Designing a nanobody against L-rhamnose mutarotase

The target, bacterial L-rhamnose mutarotase: MLRKAFVMQVYPDCHETYQQRHSPVWPELEQTLKAHGAHHYSIYLDEQRSLLFACVEIESEERWEAIAQTEICQRWWASMRELMPSNADNSPVSQPLKPVFYLE

The starting nanobody, numbered sequentially along its chain: QVQLQESGGGLVQPGGSLRLSCAASGSIRGIYEMGWYRQAPGKQREQVATILLGIFPDYADSVKGRFTISRDNAKNTVYLQMNSLKPEDTAVYYCNALFNDKGGEEYDSWGQGTQVTVSS

Predicted starting complex, target first:
Amino acid sequence: MLRKAFVMQVYPDCHETYQQRHSPVWPELEQTLKAHGAHHYSIYLDEQRSLLFACVEIESEERWEAIAQTEICQRWWASMRELMPSNADNSPVSQPLKPVFYLE
Amino acid sequence: QVQLQESGGGLVQPGGSLRLSCAASGSIRGIYEMGWYRQAPGKQREQVATILLGIFPDYADSVKGRFTISRDNAKNTVYLQMNSLKPEDTAVYYCNALFNDKGGEEYDSWGQGTQVTVSS
């Protein structure tokens, strides 16, 4: 298992909507994430800075990167881009974090 | 539309310091990156420093350790503290901001530039 963490941003006026759209995420997106080997995917909000801190465990980089090519992920990104800064391909603007500690 | 207003340029001796400011105004909801670029006469504009999400700086190698970028998200203002200035830092410094509009399209805006001259 590889562990990834990254930071994204949600617009200050979209905190509640962002949370609602993950309660739950679309069933097909959930199925796709799991089928591509994603586990323990969590997202935390710093309300004062409107920053999102995400962690996920993945089975491989290749399978994780393949999620971006799926129709469901592209539809999800398109639906979310109005709530958060996004790149030209609708993926969220993000910054990866360096792992420094993990305890099972 | 996003407007950028720069200030803080000037003439300084080698080894001196200047602090540049750039305030963003207008439709500023989704600014996610701000930064500074510079252009010397006859040269291409080059990145000096950018700050992603207000907390992740990136610096050109030539300024690393001497320049510090920071952003005040509440004021949508970015600052560049320039220390240990050298004659080769002489350039027009431009503020830049990246943002999404309501339609999700990515835009950038540029300031008018502020002259920094490092000369004895």

All structures and binding outcomes here are computed predictions, not measurements.

Problem: Judge the p.Gly30Ser + p.Phe56Tyr + p.Gly104Leu variant: does predicted binding drop?

Solution: Yes, sharply, and no reliable complex emerges. In the parent sequence, the best design so far, Phe56 in CDR2 rests against target Val7, Gln95 and Leu97. An added hydroxyl may suit that largely greasy patch poorly, though replacing either flexible glycine could also strain a loop.

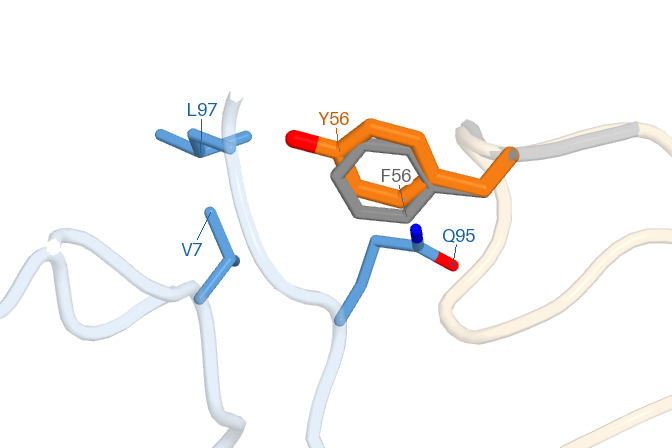
Binder p.Phe56Tyr, overlaid on the parent's pose near target Val7, Gln95 and Leu97, with the old side chain gray, the new orange and target residues blue. In every panel, a dashed line is a polar contact in that particular model; some don't hold up in repeat predictions, and the text doesn't count them.

Problem: Is the binder predicted to bind better with p.Leu53Tyr + p.Phe56Leu + p.Gly103Ala + p.Gly104Lys?

Solution: No, far worse, with no credible pose. Parent Leu53 lies along target strand residues Val7, Met8 and Gln9, while both CDR3 glycines hydrogen-bond to target Arg81 through their backbones. With CDR2 and CDR3 altered together, the cause is unclear.

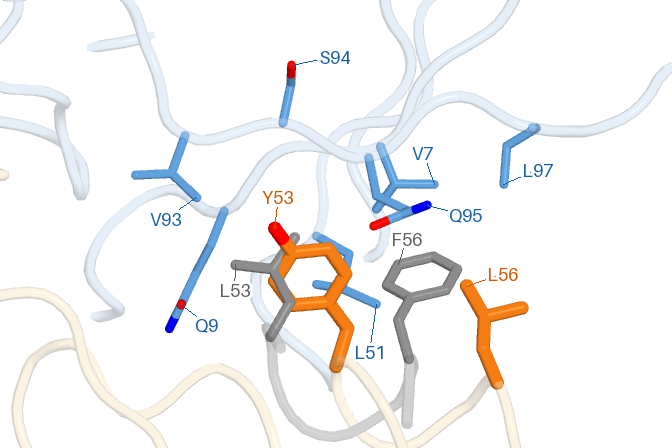
Binder p.Leu53Tyr + p.Phe56Leu near target Val7, Gln9, Leu51 and Leu97.

Problem: Is p.Glu33Tyr + p.Gly54Asp + p.Glu105Asp a predicted gain in affinity?

Solution: Yes, modelled affinity improves. Binder Glu105 only grazes target Arg81, whereas the shorter Asp105 forms a salt bridge with it. Binder Asp54 adds a hydrogen bond to target Gln9, and position 33 still makes no lasting contact. Nearby, binder Leu52 reaches target Gln95, and Leu53 trades target Met8 for Val93 and Ser94. The new polar pairings plausibly help, and this variant becomes the parent sequence.

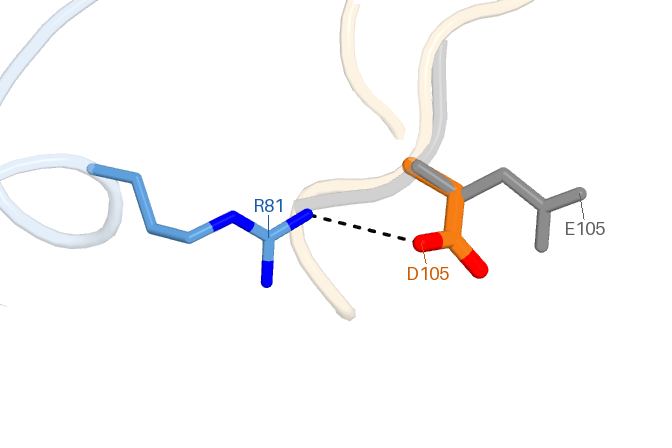
Binder p.Glu105Asp beside target Arg81.

Problem: Does predicted binding get worse or better with p.Ile28Ser + p.Phe56Leu + p.Asn100Gln + p.Asp101Asn?

Solution: Much worse, most likely, and the placement is uncertain. Binder positions 28 and 101 have no persistent target contact, but Asn100 hydrogen-bonds to target Tyr11 and the Ser86 backbone. The longer glutamine may overshoot these partners, and leucine offers less packing surface than binder Phe56.

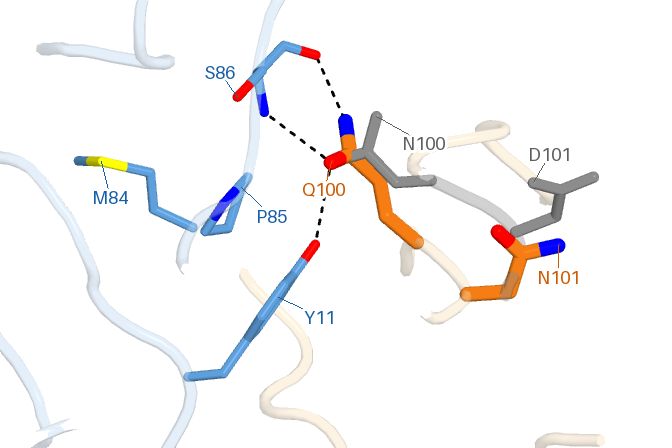
Binder p.Asn100Gln + p.Asp101Asn near target Tyr11, Pro85 and Ser86.

Problem: Is the p.Tyr32Phe + p.Ile55Val + p.Glu106Arg variant expected to bind less or more avidly than the parent sequence?

Solution: Far less avidly, without a dependable pose. In the parent, Tyr32 in CDR1 covers target Pro85 and Val93, Ile55 touches target Leu51, and Glu106 engages target Asn87 and Ala88. Two side chains shrink and one reverses charge, but their effects cannot be separated.

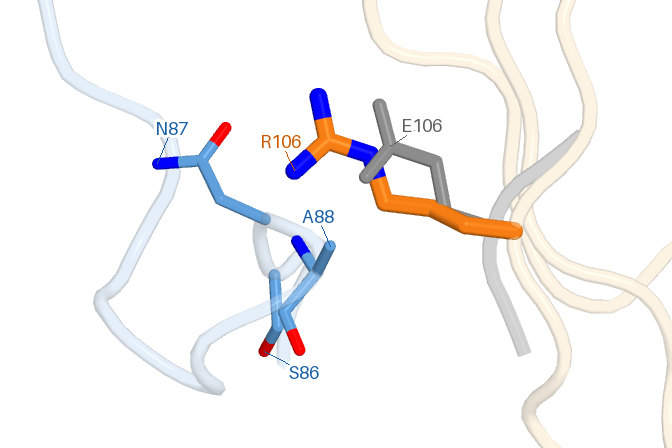
Binder p.Glu106Arg, overlaid on the parent's pose near target Ser86, Asn87 and Ala88.

Problem: Judge the p.Arg29Tyr + p.Gly104Lys + p.Glu106Arg variant: does predicted binding drop?

Solution: Yes, it drops. Binder Arg29 leans on target Tyr11 and pairs with Asp13; the uncharged Tyr29 meets target Pro12 instead, and binder Lys102 takes over the old partners. Binder Lys104 keeps the backbone bond to target Arg81, while Arg106 retains target Asn87 but loses Ala88. The binder's Asp105 salt bridge and Asn100 bond to target Tyr11 also vanish, which may outweigh the gains.

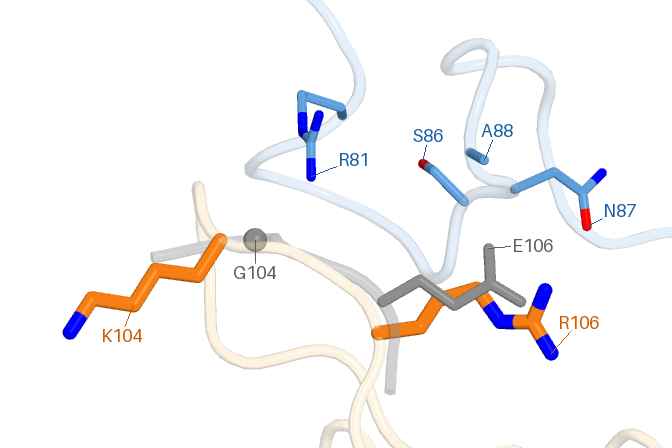
Binder p.Glu106Arg + p.Gly104Lys near target Arg81, Ser86, Asn87 and Ala88.

Problem: Is the binder predicted to bind better with p.Arg29Leu + p.Tyr32Phe + p.Asn100Glu?

Solution: No, far worse, and no convincing complex forms. Leucine cannot reproduce binder Arg29's salt bridge with target Asp13, and glutamate lacks the hydrogen-bond donor that binder Asn100 offers. Either loss could matter.

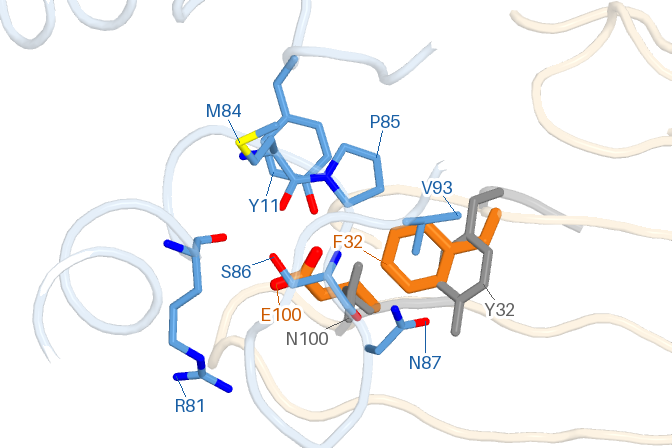
Binder p.Tyr32Phe + p.Asn100Glu, overlaid on the parent's pose near target Tyr11, Pro85, Ser86 and Val93.

Problem: Is p.Leu53Phe + p.Asn100Ser + p.Gly103Arg + p.Glu106Arg a predicted gain in affinity?

Solution: Yes, computed affinity rises. Binder Phe53 keeps target Val7 and Val93, leaves Ser94 and extends over Met8, Gln9 and Leu51, so the ring seems to fill this patch better than leucine.

Binder Ser100 holds target Tyr11 but releases Ser86, whose backbone now bonds to binder Arg106, lying along target Ser86 to Ala88. Binder Arg103 only brushes target Arg81 and Glu82, and Arg29 gains a bond to the target's Glu82 backbone. Although binder Asp54 loses target Gln9 and Leu52 eases off Gln95, the combination becomes the parent sequence.

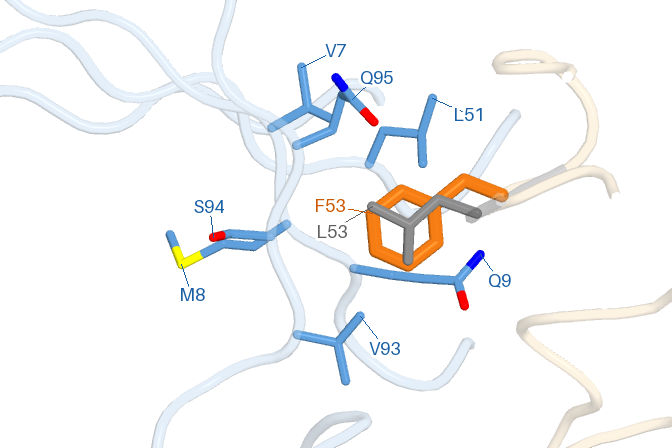
Binder p.Leu53Phe among target Val7, Met8, Gln9, Leu51 and Val93.

Problem: Does predicted binding get worse or better with p.Tyr32Phe + p.Phe53Leu + p.Ser100Asn?

Solution: Much worse, most likely. Binder Phe32 still covers target Pro85 and Val93, and Asn100 still bonds to target Tyr11, with less packing than serine. Binder Leu53 no longer reaches target Leu51. Thinner packing may contribute, but these small changes hardly explain so large a fall.

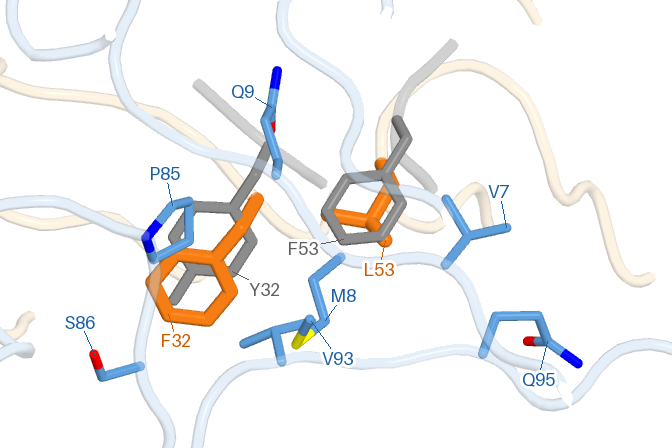
Binder p.Phe53Leu + p.Tyr32Phe near target Val7, Gln9, Pro85 and Val93.

Problem: Is the p.Tyr32Lys + p.Phe53Tyr + p.Ser100Arg variant expected to bind less or more avidly than the parent sequence?

Solution: Far less avidly, with its position unresolved. The binder's lysine brings charge to target Pro85 and Val93, its tyrosine brings a hydroxyl toward the patch around target Val7 and Leu51, and its arginine adds bulk beside target Tyr11. Burying such polar groups is probably costly.

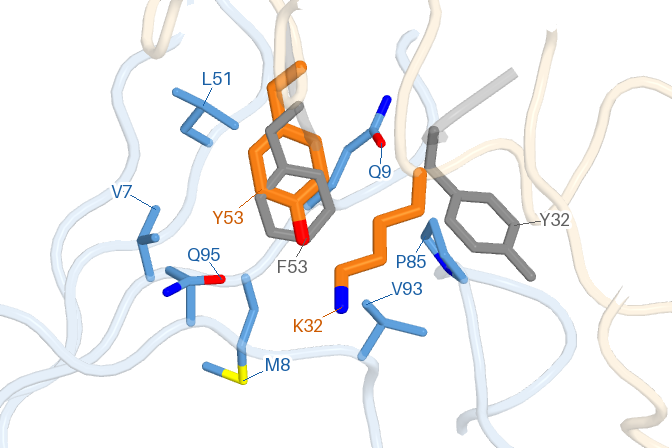
Binder p.Phe53Tyr + p.Tyr32Lys near target Val7, Leu51, Pro85 and Val93.

Problem: Judge the p.Tyr32His + p.Gly104Gln + p.Arg106Thr variant: does predicted binding drop?

Solution: Yes, steeply. Binder His32 gains a hydrogen bond to target Gln9 and keeps Pro85 but loses Val93. Binder Thr106 holds target Ser86 yet falls short of Asn87 and Ala88. Binder Gln104 preserves the backbone bond to target Arg81 and adds contact with Glu82, while Leu52 regains target Gln95. The additions apparently cannot repay the lost packing.

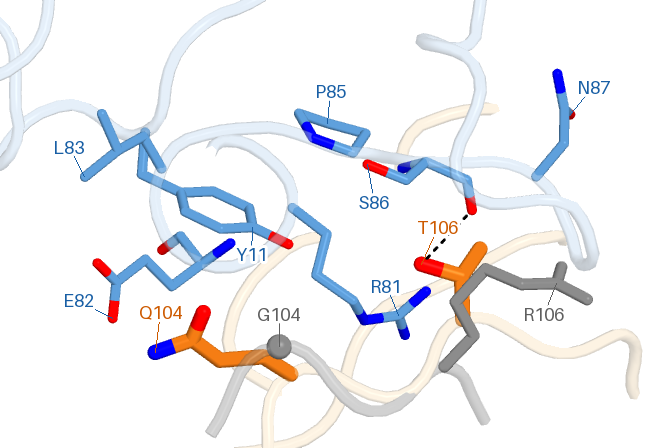
Binder p.Arg106Thr + p.Gly104Gln near target Arg81, Glu82, Ser86 and Asn87.

Problem: Is the binder predicted to bind better with p.Ile55Leu + p.Phe56Val + p.Ser100Leu?

Solution: No, far worse, with no trustworthy pose. Parent Ile55 only skims target Leu51, so suspicion falls on the other mutations. Valine is probably too small to span target Val7, Gln95 and Leu97, and leucine cannot replace binder Ser100's hydrogen bond to target Tyr11.

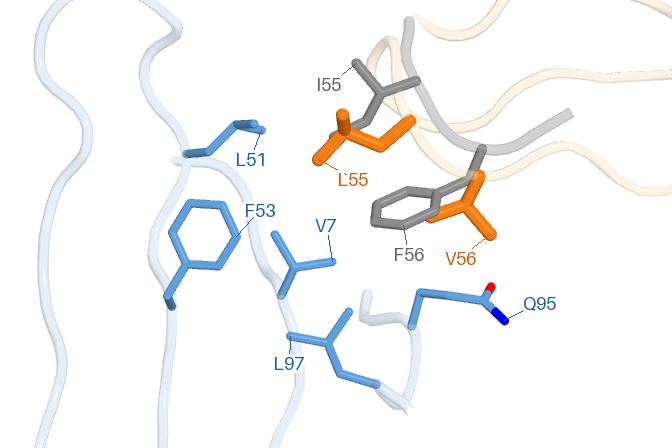
Binder p.Phe56Val + p.Ile55Leu near target Val7, Leu51, Gln95 and Leu97.

Problem: Is p.Tyr32Leu + p.Phe53Met + p.Arg106Thr a predicted gain in affinity?

Solution: No, modelled affinity falls greatly and the docking is unreliable. Binder positions 32 and 53, which both touch target Val93, stay hydrophobic but lose their rings, suggesting that shape matters as well as greasiness. Shortening binder Arg106 may add to the loss.

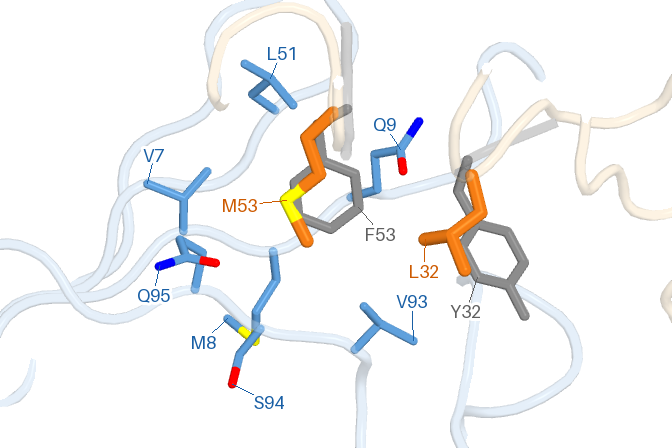
Binder p.Phe53Met + p.Tyr32Leu near target Val7, Met8, Leu51 and Val93.

Problem: Does predicted binding get worse or better with p.Arg29Pro + p.Tyr32Lys + p.Leu52Ile + p.Arg106His?

Solution: Much worse, most likely, with no settled pose. Proline removes the binder charge facing target Asp13, lysine replaces the ring over target Pro85, and histidine has less reach along target Ser86 to Ala88. Any could be responsible, while parent Leu52 has only glancing contacts to lose.

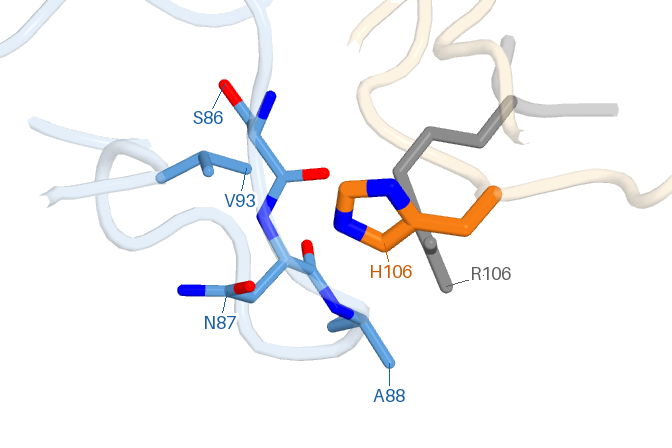
Binder p.Arg106His, overlaid on the parent's pose near target Ser86, Asn87 and Ala88.

Problem: Is the p.Arg29His + p.Ser100Tyr + p.Gly104Glu + p.Asp105Ser variant expected to bind less or more avidly than the parent sequence?

Solution: Far less avidly, and no clear complex results. The binder gives up the side chains that form salt bridges with target Asp13 and Arg81, and its bulky Tyr100 may crowd target Tyr11. A glutamate at binder position 104 apparently does not compensate.

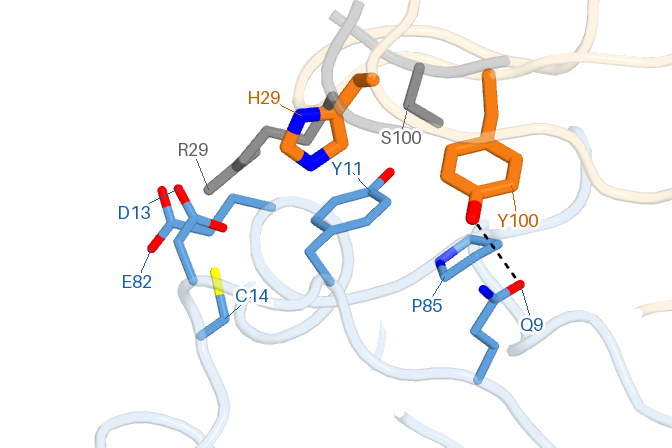
Binder p.Ser100Tyr + p.Arg29His near target Tyr11, Asp13 and Glu82.

Problem: Judge the p.Tyr32Phe + p.Leu98Ala + p.Ser100Asn variant: does predicted binding drop?

Solution: No, it climbs, and this variant is kept. Binder Phe32 preserves packing on target Pro85 and Val93, and Asn100 bonds to both target Tyr11 and the Ser86 backbone. Binder Arg106 shifts its hydrogen bond to target Asn87, Leu52 regains target Gln95, and Arg29 releases target Glu82.

The same mutations at binder positions 32 and 100 fare badly alongside p.Phe53Leu, so the difference lies in keeping Phe53, gaining Ala98, or both. Position 98 makes no stable target contact, so any effect is presumably indirect.

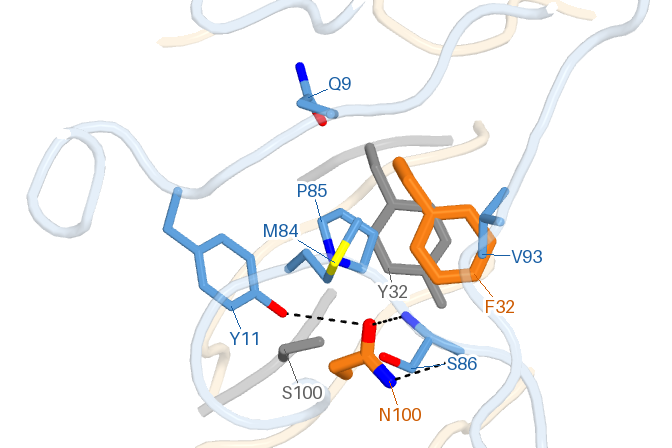
Binder p.Tyr32Phe + p.Ser100Asn near target Tyr11, Pro85, Ser86 and Val93.

This is the best design overall, with a confidently modelled interface and far better predicted binding than the start: QVQLQESGGGLVQPGGSLRLSCAASGSIRGIFYMGWYRQAPGKQREQVATILFDIFPDYADSVKGRFTISRDNAKNTVYLQMNSLKPEDTAVYYCNAAFNDKRGDRYDSWGQGTQVTVSS

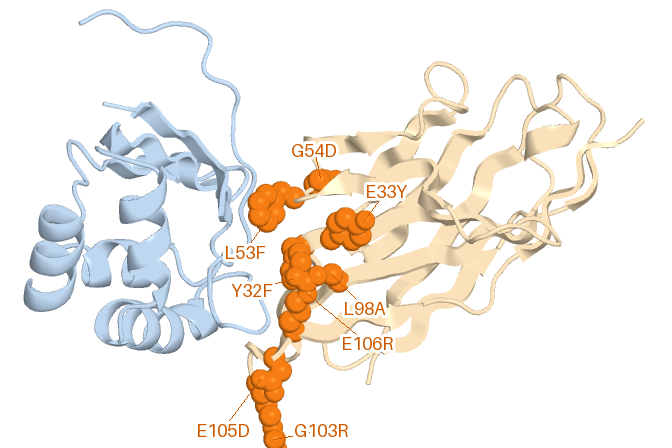
The final complex, with the target pale blue, the binder pale orange and side chains that differ from the start as orange spheres.

The predictions favor an aromatic core on the binder: Phe53 over target Val7 to Gln9, Leu51, Val93 and Ser94; Phe56 against target Val7, Gln95 and Leu97; and phenylalanine or tyrosine at position 32 over target Pro85 and Val93. Binder Leu52 and Ile55 add flanking packing.

Around this core, they favor binder Arg29 opposite target Asp13, Asp105 opposite target Arg81, a compact asparagine or serine at position 100 for target Tyr11, Gly104 presenting its backbone to target Arg81, and, in this setting, Arg106 along target Asn87. They disfavor shrinking or charging the binder's rings, adding hydroxyls at positions 53 or 56, enlarging positions 100 or 104, and removing the salt bridges. Because mutations always come in groups, each preference remains an inference.